# Side-chain recognition of an AsnC/Lrp regulatory protein by an antibody Fv

The target is a bacterial regulatory protein of the AsnC/Lrp family, possibly a single domain of it. Its sequence is: MEARAYVLIEAESGKIGEVLTALRAIDGLIAVDAVTGPYDIVATVQTPDPRQIGRLVMSEIHAISGIKRTITCMVIG

The binder is an antibody Fv with the starting sequence: VH: QVQLVQSGAEVKKPGASVKVSCKASGYTFTRYFMHWVRQAPGQGLEWMGYIYPFLGRTKYNEKFRGKATMTSDTSASTAYMELSSLRSDDTAVYYCARREFLARYLDYWGQGTTVTVSS VL: DIVMTQSPSTLSASVGDRVTITCKASQDIKNRLAWYQQKPGKAPKLLISDATTLQSGVPSRFSGSGSGTEFTLTISSLQPDDFATYFCQQHMKGLFTFGQGTKLEIK

Structure prediction before any mutation:
Amino acid sequence: MEARAYVLIEAESGKIGEVLTALRAIDGLIAVDAVTGPYDIVATVQTPDPRQIGRLVMSEIHAISGIKRTITCMVIG
Amino acid sequence: QVQLVQSGAEVKKPGASVKVSCKASGYTFTRYFMHWVRQAPGQGLEWMGYIYPFLGRTKYNEKFRGKATMTSDTSASTAYMELSSLRSDDTAVYYCARREFLARYLDYWGQGTTVTVSS
Amino acid sequence: DIVMTQSPSTLSASVGDRVTITCKASQDIKNRLAWYQQKPGKAPKLLISDATTLQSGVPSRFSGSGSGTEFTLTISSLQPDDFATYFCQQHMKGLFTFGQGTKLEIK
């Protein structure tokens, strides 16, 4: 069963450009956008299996230097 | 059993095009990346690019951008690689190879398709 | 682009020898390295992923080590079946690069 999520990403001060570049190199991301509001970046993830979203976040996104925190919002509707 | 079966050998003249197929079986086709790798006679392996059928997304080695076009037919579980404007230095064996989501390696390979370009 | 350089280009050894093939990356690739074996006329076969992880069905005499920029493939006791060409491969930033290959010839 395929799944979609929005990963809200807060970057360290001065690191948004670096983090954007690294995120855009990740194969499994549909989109990576710098945004206004309480988070700096929204990454859109779509995978054939909801478990793969967690693996992508842990193994690819969290490995990027300059990320302070992330929140993963699973699409349910 | 994972299996990648490629189309047969092709002999082409310079300027022609060729479309190589790679039929996948034994796994869910859309859940995996399909890569293309070439090997010129007596040479090493050269990565050409991939298609990710789930998203319809392609990525090319810049050397082959404009030369190679990678597509897939998910209903047939088949990946395709088309080479345009063939030259004699396009003579090579072309492999398809599968990559698992998030893997950094190619776990299963097709048998290879020999493309010969001669005048 | 990341360049992968293998050494030696050709290696001759006897059955029972311990052999080591080296792969050097032009940049830090962490542990993102795979080793493949290719016999004449055949497709490459994955031996080792993530620098050290031996693939199912691969004999335990094969091992991988290294991280960062320097990696080794070791065959602890060479067998006749190990005559082949060996390739390393990196994957960083969505790009794949192979080393030029090491041909292992058995005396």

The site on the target comprises a loop around Asp27, a strand and loop running from Gln46 to Asp49, and a helical face bearing Gln52, Arg55, Leu56 and Glu60. Binder residues carry the prefix H: or L: for the heavy or light chain and are numbered sequentially along each, while target residues have no prefix. Every structure and outcome described here is a computational prediction, and none has been measured. Each variant is made from the parent sequence, meaning the best design up to that point.

1. The H:F101W, H:L102F variant is predicted to be far less able to bind the target than the parent sequence. In the parent, these CDR-H3 residues cover the helical face, H:Phe101 lying against Thr47, Gln52 and Leu56, and H:Leu102 against Arg55, Leu56 and Glu60. The variant cannot be placed reliably on the target. Both side chains grow, so crowding is plausible, but neither can be blamed separately. The parent is kept.

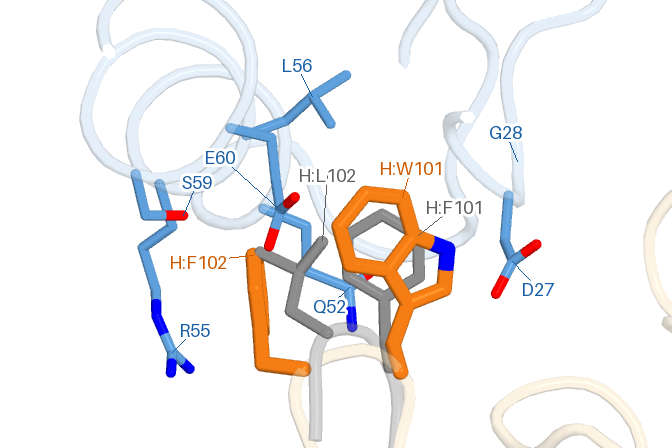
H:F101W and H:L102F near Gln52, Arg55, Leu56 and Glu60, with old side chains in gray, new ones in orange and target residues in blue. These views use one predicted model apiece and draw its polar contacts as dashes; the text goes by what most predictions agree on, which may be fewer bonds.

2. In silico, the affinity of the H:R99K variant is about on par with that of the parent sequence. H:Arg99 in CDR-H3 forms a salt bridge with Asp27, whereas the shorter lysine finds no lasting partner. However, H:Lys59 now pairs with Asp27, which may compensate. H:Leu55 also gains contact with Ile30, and H:Leu102 leaves Glu60. The substitution is not retained.

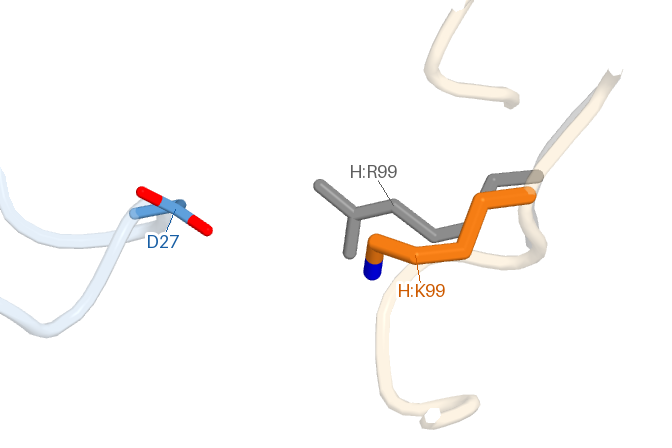
H:R99K beside the target's Asp27.

3. When the binder is modified through H:R57F and L:H91A, its predicted affinity falls. H:Arg57 in CDR-H2 hydrogen-bonds to the backbone of Leu29 and Ile30. The phenylalanine side chain has no donor and merely rests on Ile30. In CDR-L3, alanine gives up the faint contact of L:His91 with Asp27. The lost backbone bonds seem the likelier cause, although the pair does not isolate them, and both substitutions are dropped.

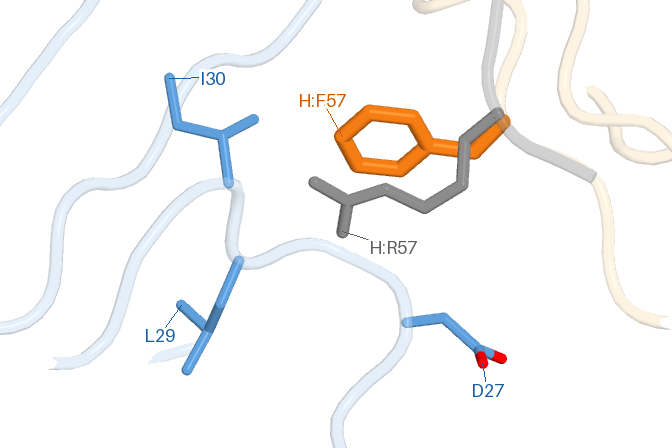
H:R57F beside Asp27, Leu29 and Ile30 of the target.

4. H:R31S brings essentially no change in predicted binding. H:Arg31 in CDR-H1 lies against Pro48 and forms a salt bridge with Asp49, and serine keeps only the proline contact. The ion pair therefore appears dispensable, as is common where the cost of removing water from the charges offsets their attraction. The parent sequence stands.

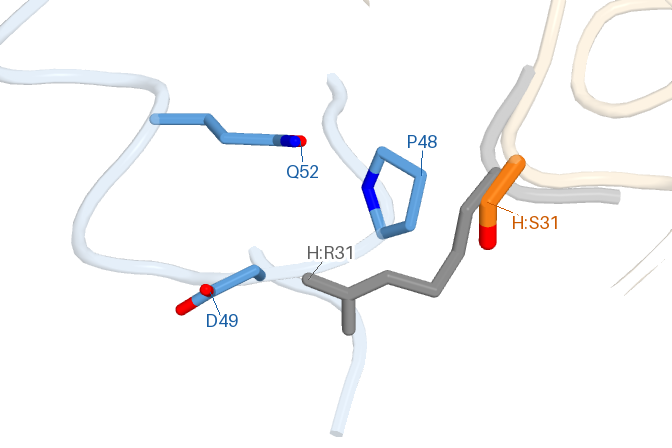
H:R31S with the target's Pro48, Asp49 and Gln52.

5. The combination of H:R31E, H:Y50K and H:F101T is expected to leave the binder far less able to bind the target. No dependable complex emerges, so any explanation rests on the parent's contacts. Glutamate would put a like charge near Asp49, lysine would remove the ring and hydroxyl that H:Tyr50 presents to Asp27, and threonine would cover less of Thr47, Gln52 and Leu56. Any of these could contribute, and none is carried forward.

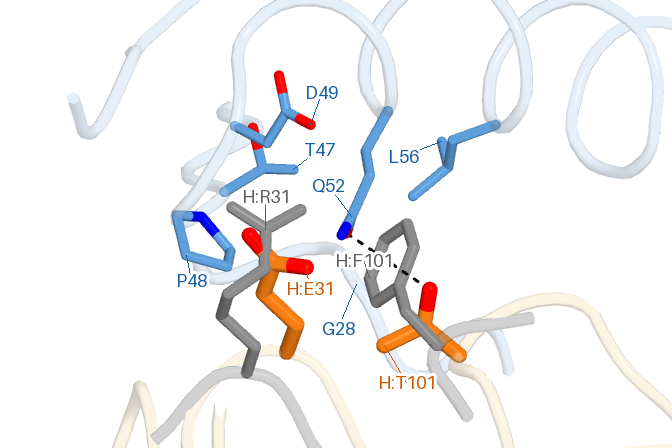
H:F101T and H:R31E near Thr47, Pro48, Asp49, Gln52 and Leu56 of the target.

6. With H:F54W, H:R57H and H:R99Q, computed affinity declines steeply relative to the parent sequence. The parent's H:Phe54 in CDR-H2 sits against Glu2, Gln46, Thr47 and Pro48, while H:Arg57 and H:Arg99 hold the Asp27 loop. The variant has no trustworthy binding geometry. Shorter, largely neutral replacements for the arginines may release the loop, and tryptophan may fit poorly, but these effects cannot be separated. The variant is set aside.

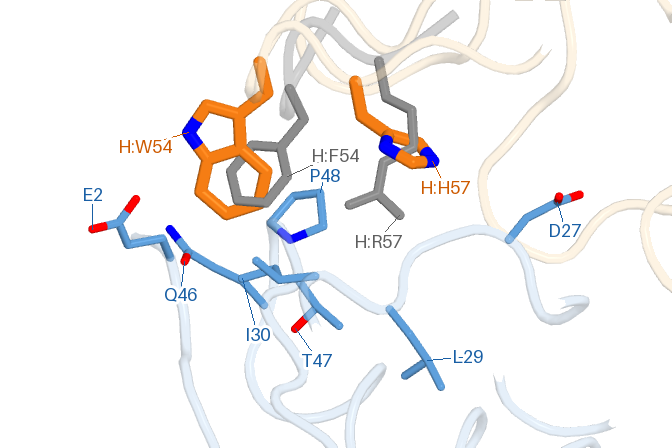
H:F54W and H:R57H with target residues including Glu2, Asp27, Ile30, Gln46 and Pro48.

7. The binder is modified through L:K93F, and its modelled affinity holds roughly steady. Lysine and phenylalanine alike only graze Ala25 from this CDR-L3 position, and elsewhere H:Arg57 adds packing against Ile30. Tolerance of such different side chains suggests a position at the rim of the interface. The parent sequence is unchanged.

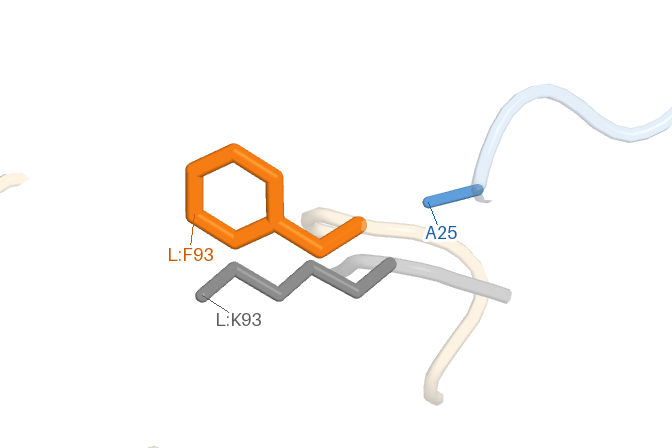
L:K93F next to the target's Ala25.

8. H:F54L with L:K93V gives a worse predicted binder. Leucine keeps the contact with Glu2 but loses those of the phenyl ring with Gln46, Thr47 and Pro48, and L:Val93 no longer reaches Ala25. H:Leu55 gains Ile30 and Gln46 and H:Phe101 gains Pro48, while H:Leu102 loses Glu60. Since light-chain position 93 looks peripheral, the missing aromatic face is the more probable cause. Neither substitution is kept.

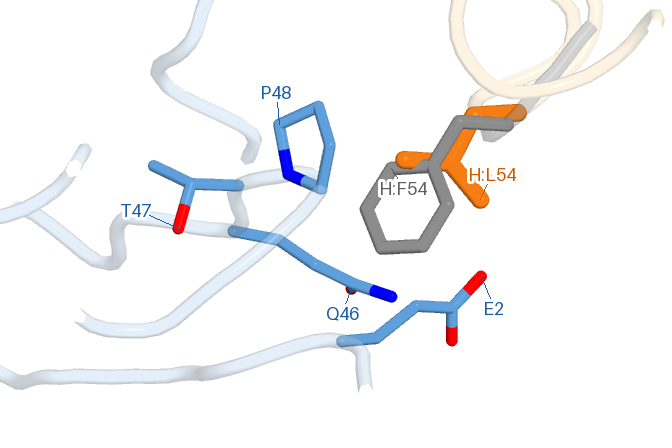
H:F54L against Glu2, Gln46, Thr47 and Pro48 of the target.

9. The H:F33Y, H:Y52S, H:R99E variant is predicted to be less able to bind the target. In the parent sequence, H:Phe33 rests against Asp27, H:Arg99 pairs with its charge, and H:Tyr52 brushes Pro48. The variant's placement is too uncertain for new contacts to be assigned. Repulsion between H:Glu99 and Asp27 is a reasonable inference, although the other substitutions may share responsibility. The parent is retained.

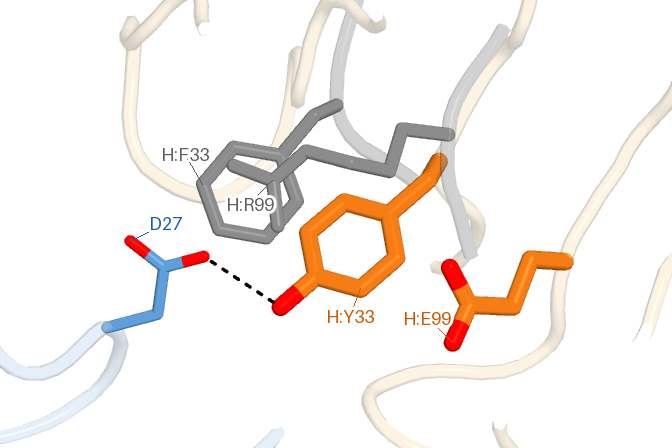
H:F33Y and H:R99E around the target's Asp27.

10. In silico, the affinity of the H:Y52F, L:G94H variant declines relative to the parent sequence. H:Phe52 lies more fully on Pro48 than the tyrosine does. L:Gly94 lightly touches Ala25 and Asp27, and histidine keeps only the touch on Ala25. These small shifts do not explain the decline, and the pair is discarded.

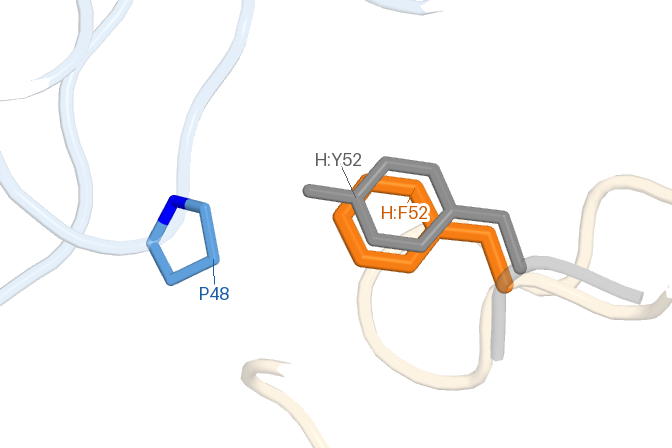
H:Y52F beside the target's Pro48.

11. When H:F54Y is introduced, predicted affinity stays about level. The ring still covers Glu2, Gln46, Thr47 and Pro48, and tyrosine adds hydrogen bonds to Glu2 and the backbone of Thr47. H:Leu55 and H:Arg57 also settle against Ile30. The new bonds may only repay the hydroxyl's lost bonds to water, which would make ring packing the main contribution here. The parent sequence keeps phenylalanine.

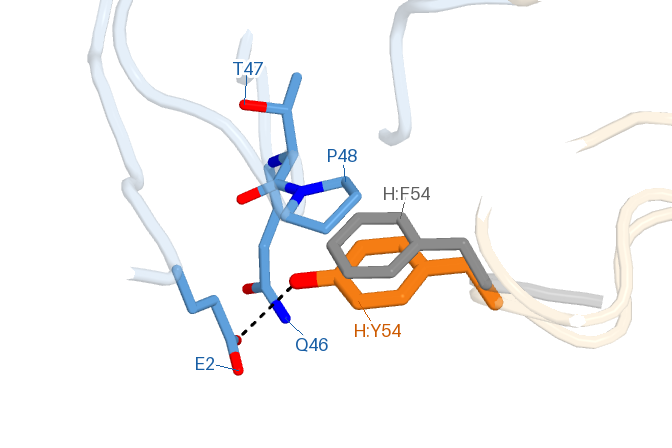
H:F54Y among the target's Glu2, Gln46, Thr47 and Pro48.

12. H:R57K with H:R104H yields a better predicted binder. Lysine preserves the hydrogen bonds to the backbone of Leu29 and Ile30, and in CDR-H3 histidine replaces a salt bridge to Glu60 with a hydrogen bond. H:Leu102 loses Glu60, but H:Tyr52 now meets Gly28, H:Lys59 forms a salt bridge with Asp27, and H:Arg99 adds packing on that aspartate. A closer fit around the Asp27 loop may explain the gain, which cannot be assigned to either substitution alone. Both enter the parent sequence.

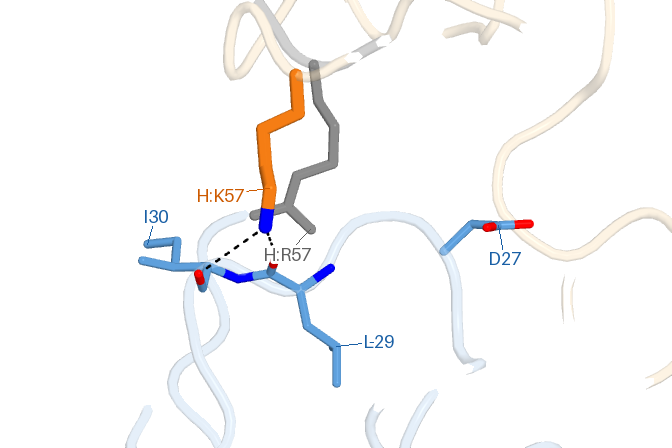
H:R57K beside Asp27, Leu29 and Ile30 of the target.

13. The H:F54G, H:R99Q variant is expected to bind less well than the new parent sequence. Glycine forfeits the ring's contacts with Glu2, Gln46, Thr47 and Pro48, and glutamine makes no stable contact with Asp27. The bond from H:His104 to Glu60 also disappears. H:Arg31 gains a hydrogen bond to the backbone of Pro48 and H:Phe101 packs against that proline, apparently too little to compensate. The substitutions are not adopted.

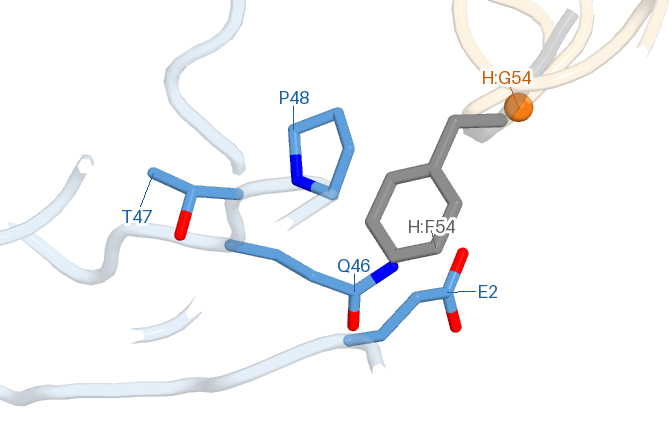
H:F54G with the target's Glu2, Gln46, Thr47 and Pro48.

14. In the H:R31N, H:R99H, L:G94I variant, predicted recognition of the target is far poorer than in the parent sequence. No reliable arrangement of the complex is found. The substitutions remove the arginines that pair with Asp49 and Asp27, and they put a branched side chain where glycine skirts Ala25 and Asp27. Lost charge or added bulk near Asp27 could be responsible, but this variant cannot distinguish the causes. The parent stands.

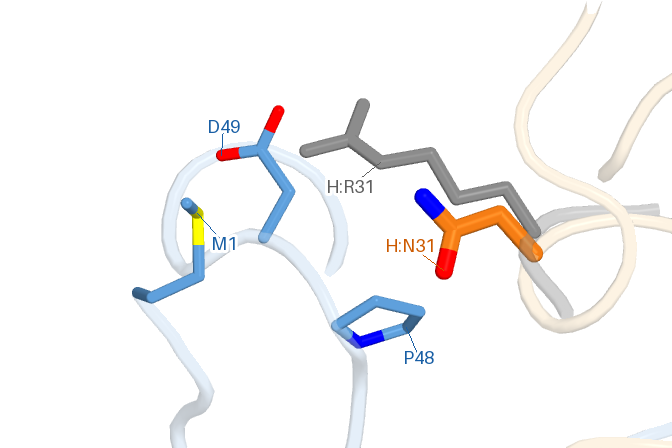
H:R31N near the target's Met1, Pro48 and Asp49, with the variant laid onto the earlier design's pose.

15. In silico, the H:L102F, L:R32M variant has about the same affinity as the parent sequence. Phenylalanine keeps the leucine's contacts with Arg55 and Leu56 and extends to Gln52 and Glu60. In CDR-L1, methionine loses the salt bridge of L:Arg32 with Glu60. Also lost are the H:His104 bond to Glu60 and the packing of H:Arg99 on Asp27 and H:Phe101 on Thr47. Gains and losses may cancel, and neither substitution is kept. Because H:Phe102 is accommodated here, the result for variant 1 more likely reflects H:Trp101 or the combined bulk.

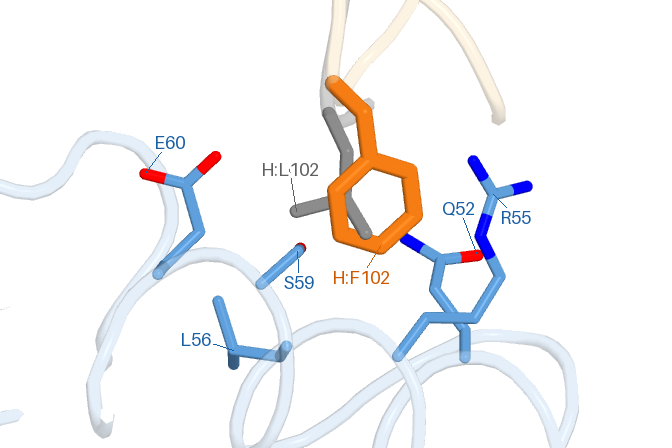
H:L102F against Gln52, Arg55, Leu56, Ser59 and Glu60 of the target.

16. The binder is modified through H:R31N alone, and its computed affinity rises. Asparagine stays against Pro48 but gives up the salt bridge with Asp49, and H:Phe101 loses Leu56. The contacts do not account for the gain, especially as serine makes the same contact in variant 4 without benefit. The result does imply that H:R31N is not by itself the cause of the decline in variant 14. It joins the parent sequence.

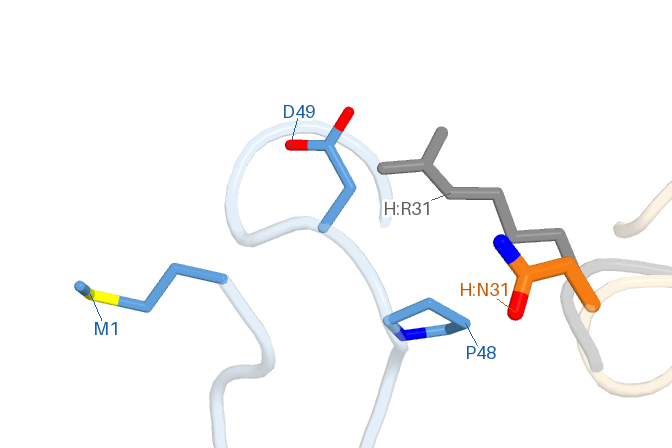
H:R31N with Met1, Pro48 and Asp49 of the target.

17. H:Y52E with H:K59D makes a far worse predicted binder. In the parent sequence, H:Tyr52 lies on Gly28 and H:Lys59 pairs with Asp27, but neither acidic replacement holds a contact. H:Tyr50 also loses Asp27, and H:Lys57 its bond to the backbone of Leu29, while H:Phe101 picks up Asp27, Gly28 and Pro48. The added carboxylates probably repel Asp27 and loosen CDR-H2 from the loop. Both are rejected.

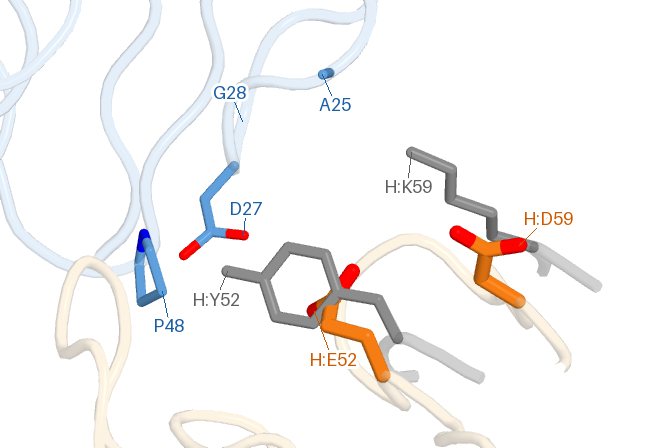
H:Y52E and H:K59D near the target's Ala25, Asp27, Gly28 and Pro48.

18. In the H:N31Y, H:Y50F, H:L102V variant, predicted recognition of the target improves over the parent sequence. Where asparagine meets only Pro48, H:Tyr31 spreads across Pro48, Asp49 and Gln52, with a hydrogen bond to Asp49 and another from its backbone to Gln52. H:Phe50 stays against Asp27 without the former hydrogen bond, and H:Val102 keeps Arg55 and Leu56 while adding Glu60. Elsewhere, H:Glu100 pairs with Arg55, H:Lys57 bonds to the backbone of Asp27, and H:Phe101 takes over Gly28 from H:Tyr52 and H:Leu55, the latter also leaving Ile30. The tyrosine's broad contact is an appealing explanation, but no substitution is isolated. All three are carried forward.

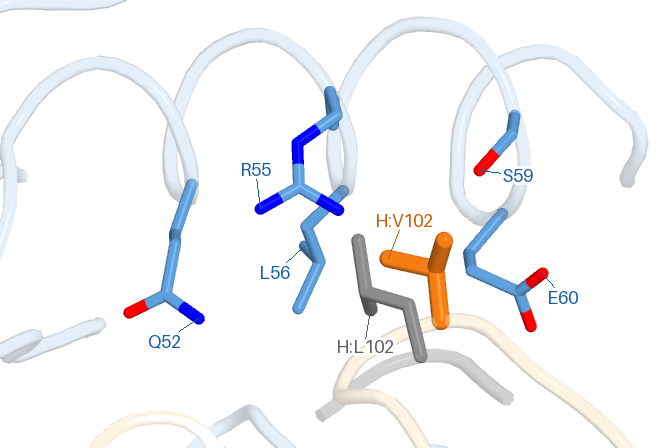
H:L102V against Gln52, Arg55, Leu56, Ser59 and Glu60 of the target.

Variant 18 is the best design of the series. It differs from the start by H:R31Y, H:Y50F, H:R57K, H:L102V and H:R104H, is predicted to bind far better, and has a confidently modelled interface. Its sequence is: VH: QVQLVQSGAEVKKPGASVKVSCKASGYTFTYYFMHWVRQAPGQGLEWMGFIYPFLGKTKYNEKFRGKATMTSDTSASTAYMELSSLRSDDTAVYYCARREFVAHYLDYWGQGTTVTVSS VL: DIVMTQSPSTLSASVGDRVTITCKASQDIKNRLAWYQQKPGKAPKLLISDATTLQSGVPSRFSGSGSGTEFTLTISSLQPDDFATYFCQQHMKGLFTFGQGTKLEIK

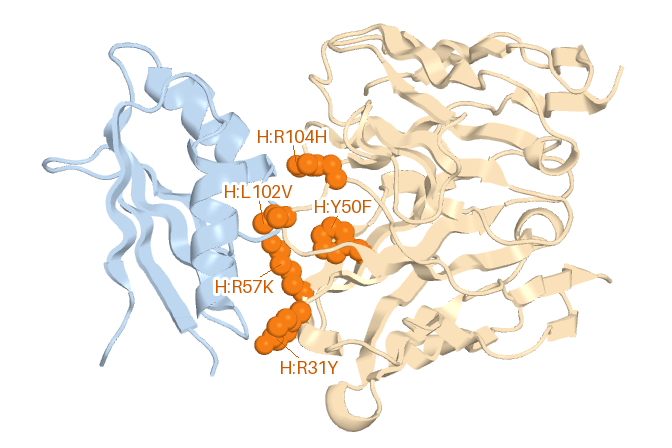
The whole final complex, with the target in pale blue, the binder in pale orange and the side chains that differ from the start as orange spheres.

The predictions favor an interface carried mainly by the heavy chain. At Asp27 they favor aromatic packing from H:Phe33 and H:Phe50 together with positive charge from H:Lys59 and H:Arg99. Lysine is tolerated at H:99, whereas every variant with a neutral or acidic residue there fares worse, though always alongside other substitutions. The neighboring target backbone suits a long hydrogen-bond donor at H:57, either lysine or arginine.

Around Pro48, the preferred side chains are phenylalanine or tyrosine at H:54 and an uncharged residue at H:31, where the best design has tyrosine. The helical face suits phenylalanine at H:101 beside a hydrophobic residue at H:102, whose size can vary. Polar partners complete that face, H:Glu100 for Arg55, and H:His104 and L:Arg32 for Glu60.

The predictions disfavor acidic residues near Asp27, loss of the ring at H:54, and simultaneous enlargement of H:101 and H:102. They also suggest caution in replacing L:Gly94, although all of these warnings rest on combined substitutions. An extra hydrogen bond or salt bridge does not by itself promise higher predicted affinity.